A nanobody against a Bacillota putative Se/S carrier protein-like domain

The surface covered by this nanobody ran across helices of the target and onto neighbouring loops and strands, with a patch of small and aliphatic residues bordered by charged ones. The target was a putative Se/S carrier protein-like domain-containing protein from Bacillota, and the sequence here may be one domain of it.

Target sequence: MRPKKLQCVVTFQTTTEAMTFEKVAKAAGLSGRIIPLPRAIAAGCGLAWKEDPKYRVLLERLINEHNLVYNKIYELVI

Starting nanobody: EVQLVESGGGLVKPGGSLRLSCAASGFTLSGALTAWFRQAPGKEREFVSAIFMDGTIVYADSVKGRFTISRDNAKNSLYLQMNSLRAEDTAVYYCARPGPSPGDIEGGDPDYWGQGTLVTVSS

Folding the sequences together gives this model.
């Protein structure tokens, strides 16, 4: 990954929220992953979930179906 | 090699029905998130429906109640039953497997998309 790309970045208040999110998203088949929180963002947890923006609708549907807890979703070039 | 091949598109009158099929090879459908997307001329590709690996099914609001996604694990095929079709459903429909194969771990997000099948809803 040399070139930066626009990505969806999900932030969290707690590590428990981030780990639960990762578990559910991976089990559902989403291809994103946990990353260190980008420096441009202030959040309660130093971990974030990264996802390709073309799958944002799927990510949002997963959040609703599983009542996943998160802080905010950003779109950032990283 | 991963392949997805759509079929079942055609010309249908408003209010009619079509059933789209997507034959998958090179991976097991039940082990992957799989989805239908569509693209109308001059518009961006939009989400239609998906089955997640855990079996959860989701639909776009515009198709909920009219379209039904399903899969047949024995035939390794994904289906989209489209009822009560409207002119705005006219599009090329794509079967997709988002994200990397189970063996493709690093950095990329290889997607697999079919060639598409055209659905035209017209008098």
């Amino acid at each position: 990954m040399r070139p930066k790309k626009l990505q969806c970045v999900v932030t969290f208040q707690t590590t428990t929220e981030a780990m639960t999110f990762e578990k559910v998203a991976k089990a559902a088949g989403l291809s994103g992953r946990i990353i260190p929180l980008p420096r441009a963002i202030a959040a309660g947890c130093g971990l974030a979930w990264k996802e390709d923006p073309k799958y944002r609708v799927l990510l949002e549907r997963l959040i609703n179906e599983h009542n996943l807890v998160y802080n905010k979703i950003y779109e950032l070039v990283i | 090699e991963v392949q997805l091949v759509e079929s079942g598109g055609g010309l249908v009158k408003p209010g009619g029905s079509l059933r789209l099929s997507c034959a998958a090879s090179g991976f097991t459908l039940s082990g992957a998130l799989t989805a239908w997307f569509r693209q109308a001329p001059g518009k961006e590709r939009e989400f239609v429906s998906a089955i997640f690996m855990d079996g959860t099914i989701v639909y776009a609001d515009s198709v909920k109640g009219r379209f039904t996604i399903s899969r047949d694990n024995a035939k390794n095929s994904l289906y989209l039953q489209m009822n009560s079709l409207r002119a705005e459903d006219t599009a090329v429909y794509y079967c997709a497997r988002p994200g990397p194969s189970p063996g493709d771990i690093e950095g990329g997000d290889p997607d697999y998309w079919g060639q598409g099948t055209l659905v035209t809803v017209s008098s």

Residues are numbered sequentially along each chain, not by an antibody scheme. At the start, the binder's Leu33, Phe47, Phe52 and Met53 covered the patch around the target's Ala28, Gly29 and Leu58. Binder Asp61 and Asp111 formed salt bridges with target Arg61 and Lys54, respectively. Every structure and outcome here reflects a computed picture of the interface, with nothing measured at the bench.

The binder bearing phenylalanine in place of Leu33, in CDR1, was predicted to engage the target less tightly than the starting design. The ring lay against the target's Gly29, Leu30 and Leu58 just as leucine had, while binder Asp111 stopped packing against target Tyr55. A flat ring may have fitted the patch less well, though the contacts gave no clear cause. Leucine stayed.

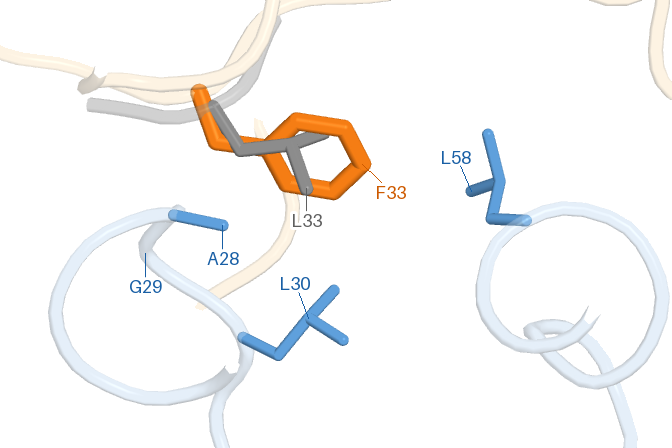
Phenylalanine (orange) in place of Leu33 (gray), with the target's Ala28, Gly29, Leu30 and Leu58 in blue. These views use one predicted model apiece and draw its polar contacts as dashes; the text goes by what most predictions agree on, which may be fewer bonds.

My read on aspartate in place of Pro102, in CDR3, was a probable gain in predicted affinity. Neither residue held a steady contact with the target at this step, so direct contacts did not explain it. An acid may have suited the target's many basic residues, or removing proline may have let the loop settle differently. Asp102 entered the working design.

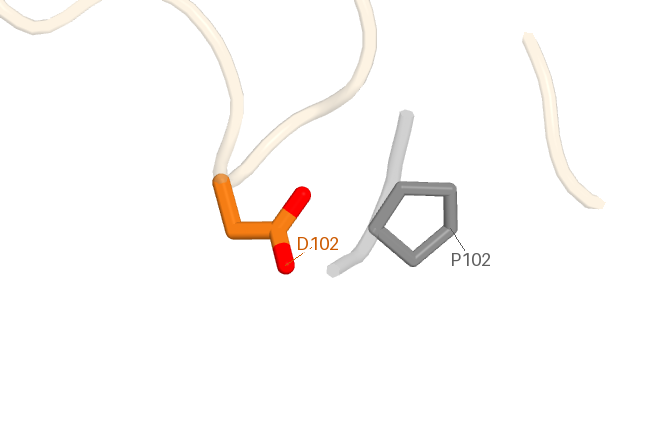
Aspartate in place of Pro102, with the old binder laid onto the new pose and no target residue close enough to draw.

For the variant with proline in place of Ile105, also in CDR3, the computed strength of binding grew. Isoleucine had found no lasting partner, whereas proline rested against the target's Arg2, and the binder's adjacent Glu106 gained packing against target Arg33. Proline restricts the backbone and may have held this stretch facing the target. The change was carried forward alongside Asp102.

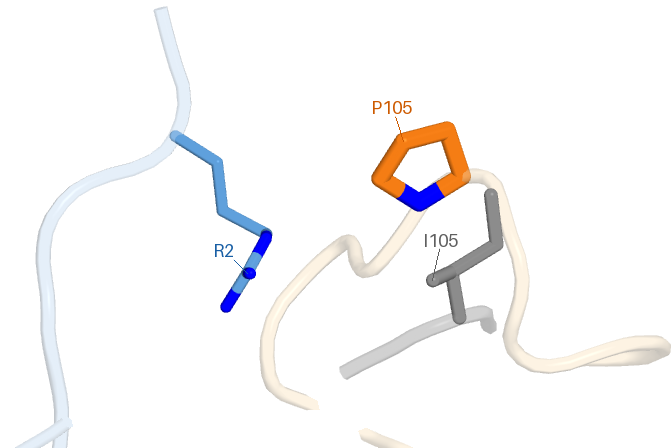
Proline in place of Ile105 beside the target's Arg2, with the old binder laid onto the new pose.

With phenylalanine in place of Ser101 in CDR3, the binder was expected to hold the target less tightly than the working design did. Serine had made backbone hydrogen bonds with the target's Lys5 and Asp52, and its hydroxyl had also bonded to Asp52. Phenylalanine, which has no hydroxyl to offer an acid, merely grazed target Ser31. Losing that polar attachment was the likely cost, and serine was kept.

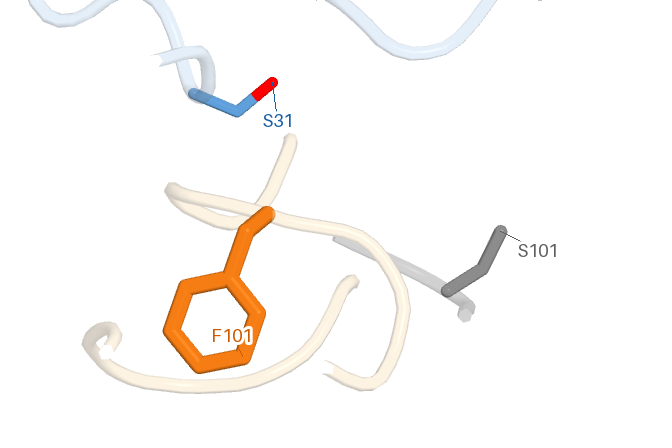
Phenylalanine in place of Ser101 near the target's Ser31, with the old binder overlaid on the new pose.

I read tryptophan in place of Met53, in CDR2, as a probable large loss in modelled affinity. Methionine had lain over the target's Ala28 and Gly29, with a hydrogen bond from its backbone to that of Ala28. The variant could not be placed reliably on the target, leaving no new contacts to compare. Perhaps the rigid indole could not fit where the backbones came so close. Methionine remained.

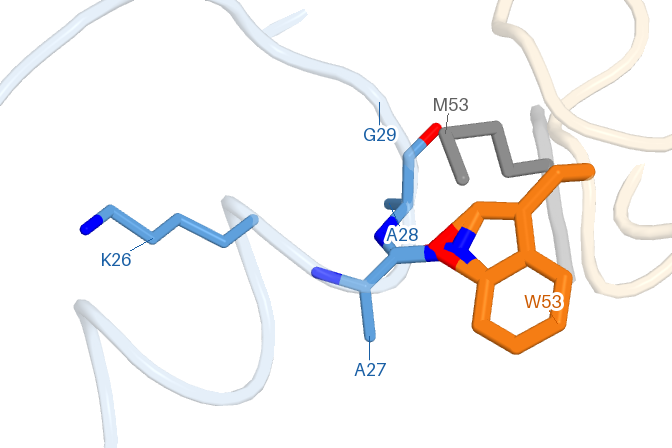
Tryptophan in place of Met53, with the target's Lys26, Ala27, Ala28 and Gly29.

With glutamate in place of Gly99, in CDR3, predicted binding strength shrank sharply. Glycine had brushed the target's Ser31, Asp52 and Tyr55, while glutamate brushed only Ser31. Further along the loop, Ser101 lost a hydrogen bond to target Asp52, and Asp104 lost its salt bridges to target Arg33 and Lys50. Adding a side chain apparently disturbed the loop's path, and the change was dropped.

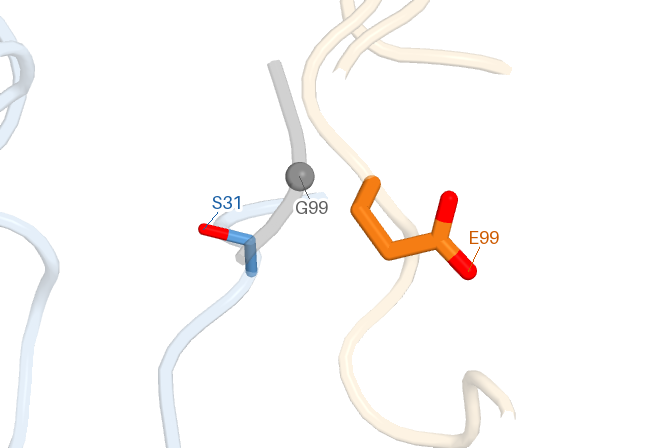
Glutamate in place of Gly99, with the target's Ser31.

The binder carrying glutamate in place of Asp104, in CDR3, was modelled as engaging less tightly than the working design. Aspartate had paired with the target's Arg33 and Lys50, but glutamate only skimmed target Arg2, and binder Glu106 lost its packing and salt bridge with Arg33 too. Since the charge was unchanged, the extra methylene probably spoiled the geometry of these pairings. Aspartate was retained.

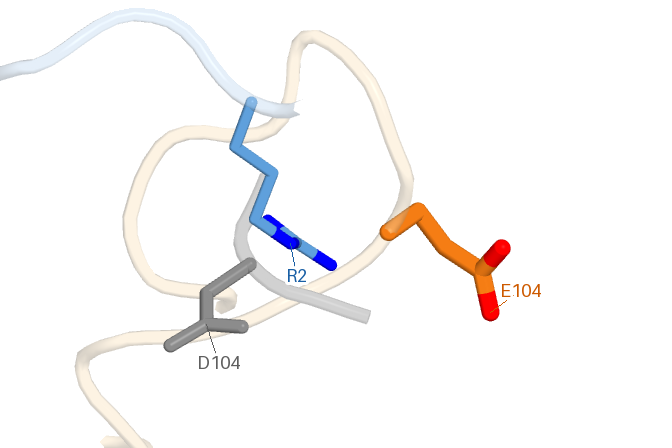
Glutamate in place of Asp104 near the target's Arg2, with the old binder laid onto the new pose.

My reading of asparagine in place of Gly99 was a probable steep fall in predicted affinity. Of glycine's light contacts, only the one with target Ser31 survived. Binder Ser101 lost a hydrogen bond to target Asp52, Asp104 parted from target Lys50, and Glu106 stopped packing against target Arg33. Asparagine is neutral, so charge alone was unlikely to explain this position's sensitivity. Glycine stayed.

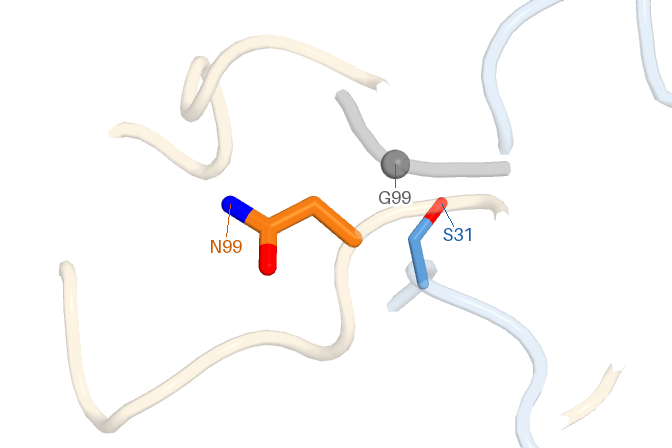
Asparagine in place of Gly99, with the target's Ser31.

For leucine in place of Gly99, the expected strength of binding shrank greatly. Leucine made only glancing contact with target Ser31, and the binder shifted. Its Leu33 came off target Leu58, its Ser101 lost a hydrogen bond to Asp52, and its Asp104 lost the bridge to Lys50. With acidic, neutral polar and hydrophobic replacements all faring badly, the loop probably needed glycine's small size or backbone freedom. The working design was unchanged.

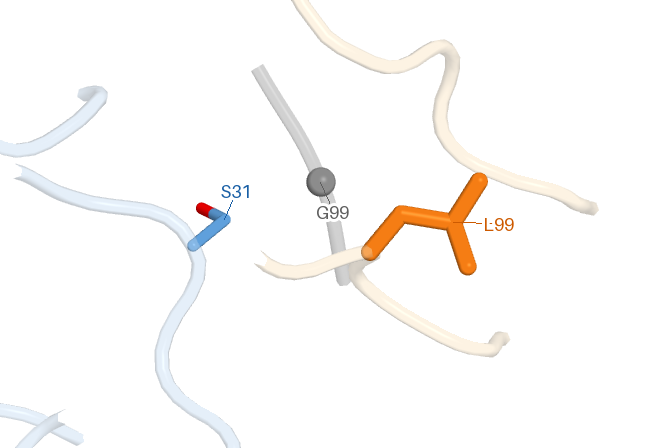
Leucine in place of Gly99, with the target's Ser31.

The binder bearing tyrosine in place of Phe52, in CDR2, was predicted to engage the target more tightly than the working design. The ring kept its packing against the target's Ala28, Leu58 and Leu62, and tyrosine added a hydrogen bond to the backbone of Leu58. The benefit plausibly came from the hydroxyl finding a partner without displacing the ring. Tyr52 joined Asp102 and Pro105 in the working design.

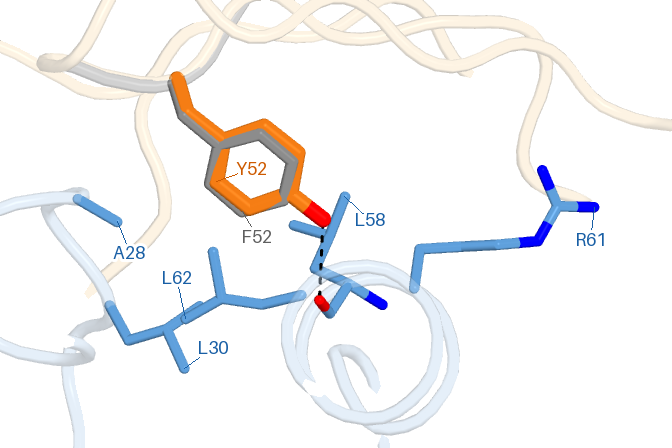
Tyrosine in place of Phe52, with the target's Ala28, Leu30, Leu58, Arg61 and Leu62.

My read on glutamate in place of Asp54, in CDR2, was probably no real difference in computed affinity. Both acids lay against the target's Ala28 and hydrogen-bonded to its His66, and glutamate also reached its Ala27. This site seemed to accept either length so long as the histidine had a partner. The working design kept aspartate.

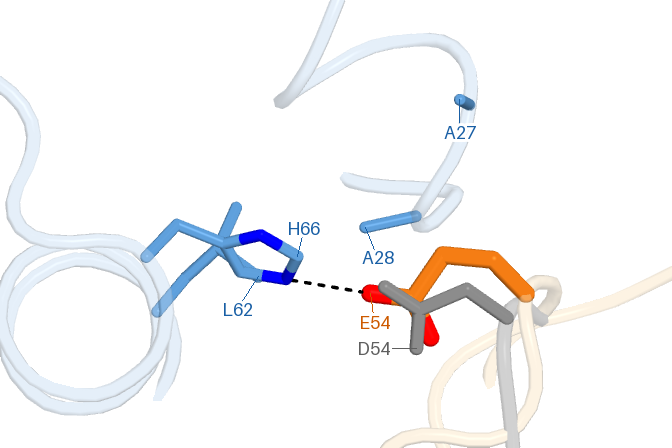
Glutamate in place of Asp54, with the target's Ala27, Ala28, Leu62 and His66.

For the variant with valine in place of Leu33, modelled binding strength fell by a wide margin. Valine still met the target's Gly29 but no longer reached Leu30 or Leu58, and binder Phe37 lost its contact with target Tyr55. New contacts elsewhere, including binder Tyr52 against target Leu30, did not compensate. Taken with the phenylalanine step, this suggested that the patch needed both leucine's reach and its shape. Leucine was kept.

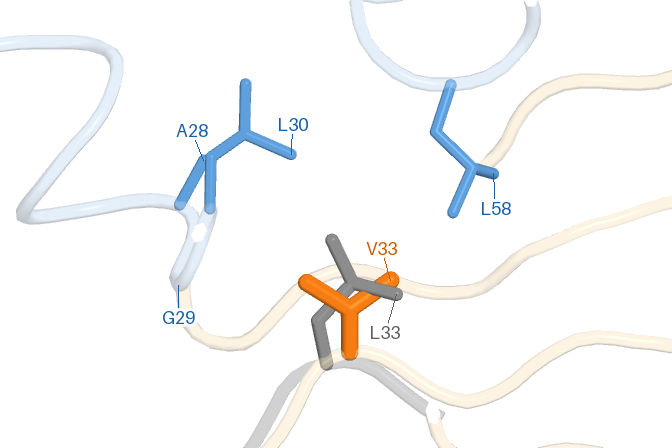
Valine in place of Leu33, with the target's Ala28, Gly29, Leu30 and Leu58.

With isoleucine in place of Pro100, in CDR3, the binder was computed to hold the target far less tightly than the working design did. Proline had only skirted the target's Ser31 and Asp52, and isoleucine skirted Ser31 alone. Yet binder Asp104 lost its salt bridges to target Arg33 and Lys50, and Glu106 its packing against Arg33. Proline probably mattered for shaping the loop, and it stayed.

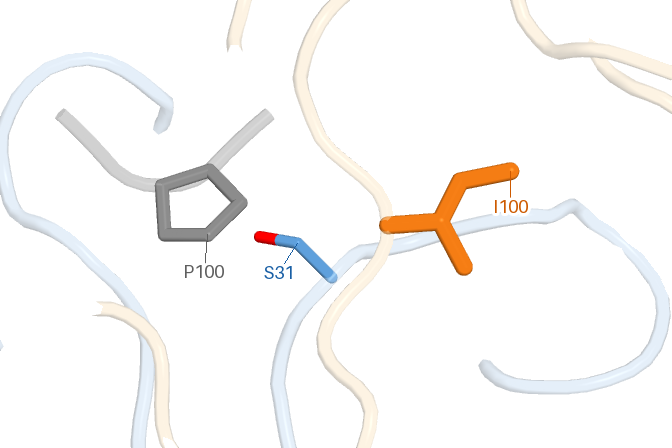
Isoleucine in place of Pro100 near the target's Ser31, with the old binder overlaid on the new pose.

I took tyrosine in place of Ser101 as a probable loss in predicted affinity. The ring packed against the target's Lys5, Lys50 and Asp52, but serine's hydrogen bonds were gone, as was binder Glu106's packing against target Arg33. Tyrosine's hydroxyl sits much further from the backbone and apparently could not stand in for serine's. The change was set aside.

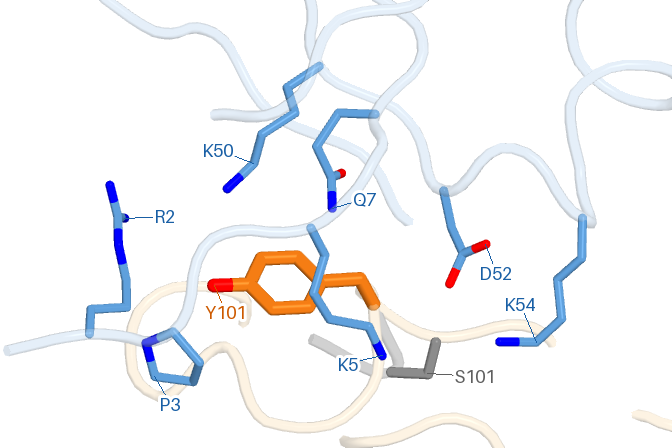
Tyrosine in place of Ser101, with target residues including Lys5, Gln7, Lys50 and Asp52.

With histidine in place of Thr56, in CDR2, the expected strength of binding shrank. Histidine kept threonine's packing against target Glu65 and added a hydrogen bond to it. However, binder Tyr52 lost its packing against target Leu58, Asp54 its bond to target His66, and Val58 its contact with Glu65. The larger side chain seemed to gain its bond at its neighbours' expense, and threonine remained.

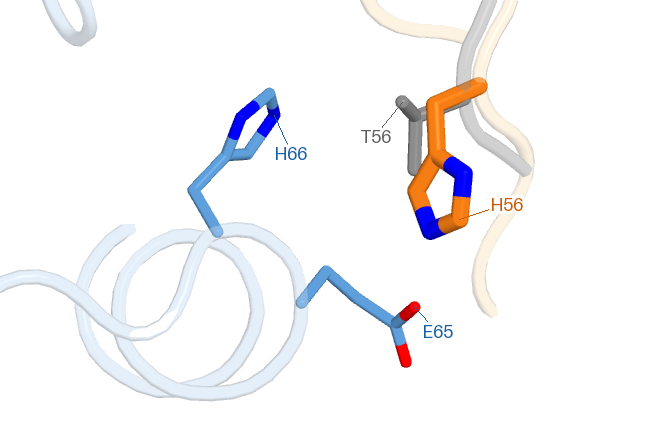
Histidine in place of Thr56, with the target's Glu65 and His66.

The binder carrying leucine in place of Pro100 was predicted to engage less tightly than the working design. Leucine lightly touched the target's Gly29, Leu30 and Ser31, while the binder again lost Asp104's salt bridges and Glu106's packing against target Arg33. The penalty was milder than with isoleucine, but the shared losses supported a structural role for proline, which was retained.

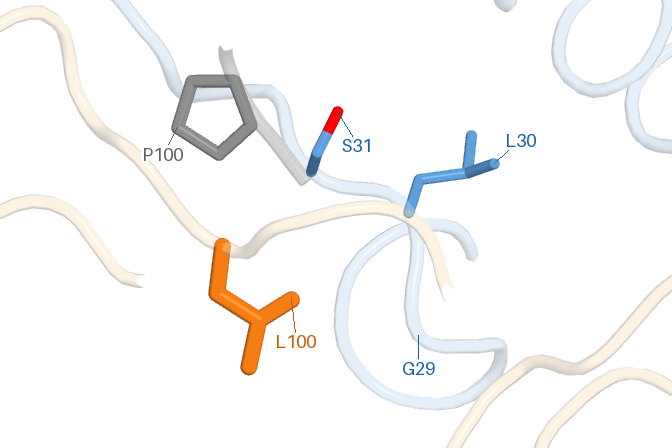
Leucine in place of Pro100 near the target's Gly29, Leu30 and Ser31, with the old binder laid onto the new pose.

My reading of threonine in place of Ser101 was probably no real difference in modelled affinity. Threonine gave up serine's backbone hydrogen bonds but kept the side-chain bond to target Asp52. It also packed against the target's Lys5 and Gln7 and bonded to Gln7, while binder Asp102 picked up a backbone hydrogen bond with Lys5. A small hydroxyl-bearing residue appeared sufficient here, and serine stayed.

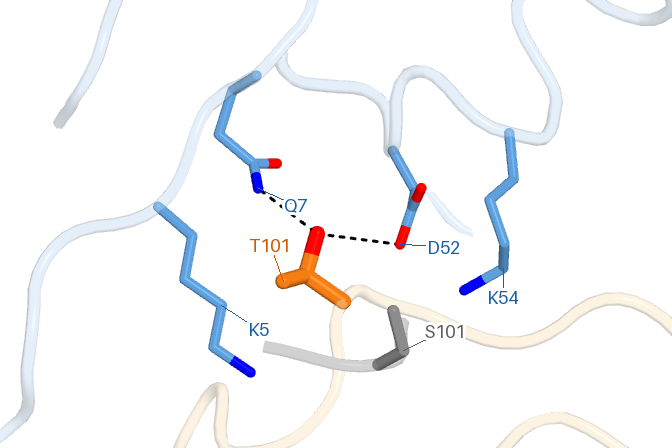
Threonine in place of Ser101, with the target's Lys5, Gln7, Asp52 and Lys54.

The best design overall carried tyrosine in place of Phe52, aspartate in place of Pro102 and proline in place of Ile105. It was predicted to bind far better than the start, and its interface was modelled with confidence.

Final nanobody: EVQLVESGGGLVKPGGSLRLSCAASGFTLSGALTAWFRQAPGKEREFVSAIYMDGTIVYADSVKGRFTISRDNAKNSLYLQMNSLRAEDTAVYYCARPGPSDGDPEGGDPDYWGQGTLVTVSS

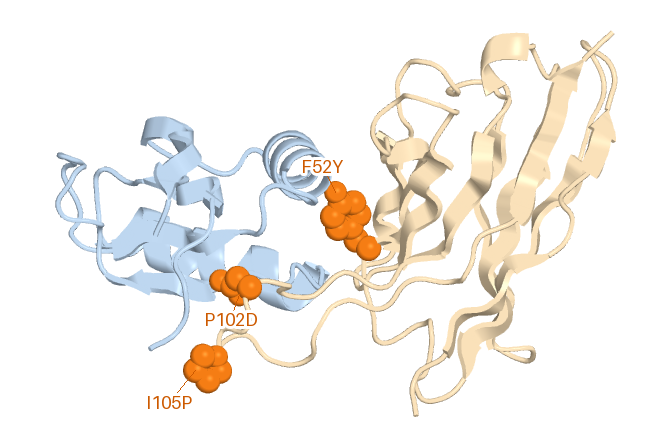
The whole final complex, with the target in pale blue, the binder in pale orange and the side chains that differ from the start as orange spheres.

Over the target's patch of Ala28, Gly29, Leu30, Leu58 and Leu62, the predictions favored closely fitted side chains: leucine at binder position 33, methionine at 53, and tyrosine at 52, where it both packed and bonded to the backbone. Either acid served at 54 opposite target His66, and threonine was preferred to histidine at 56. The binder's Phe37, Phe47, Pro98, Asp111 and Trp113 covered the target's Lys54, Tyr55, Val57 and Leu58, and its Asp61 paired with target Arg61, though none of these positions was varied.

Toward the target's basic residues, the predictions favored an acidic CDR3 with a particular shape. Binder Asp104 bridged target Arg33 and Lys50, Glu106 paired with Arg33, and Pro105 rested against target Arg2. In the final model, binder Asp102 also reached the target's Lys5, Gln7 and Lys50. Position 101 called for serine or threonine to bond to target Asp52, while Gly99 and Pro100 seemed to position the loop despite hardly touching the target. The changes to avoid, by these predictions, were a side chain at 99, a branched aliphatic residue at 100, a longer acid at 104, a shorter residue at 33, and aromatic rings at 33, 53 or 101.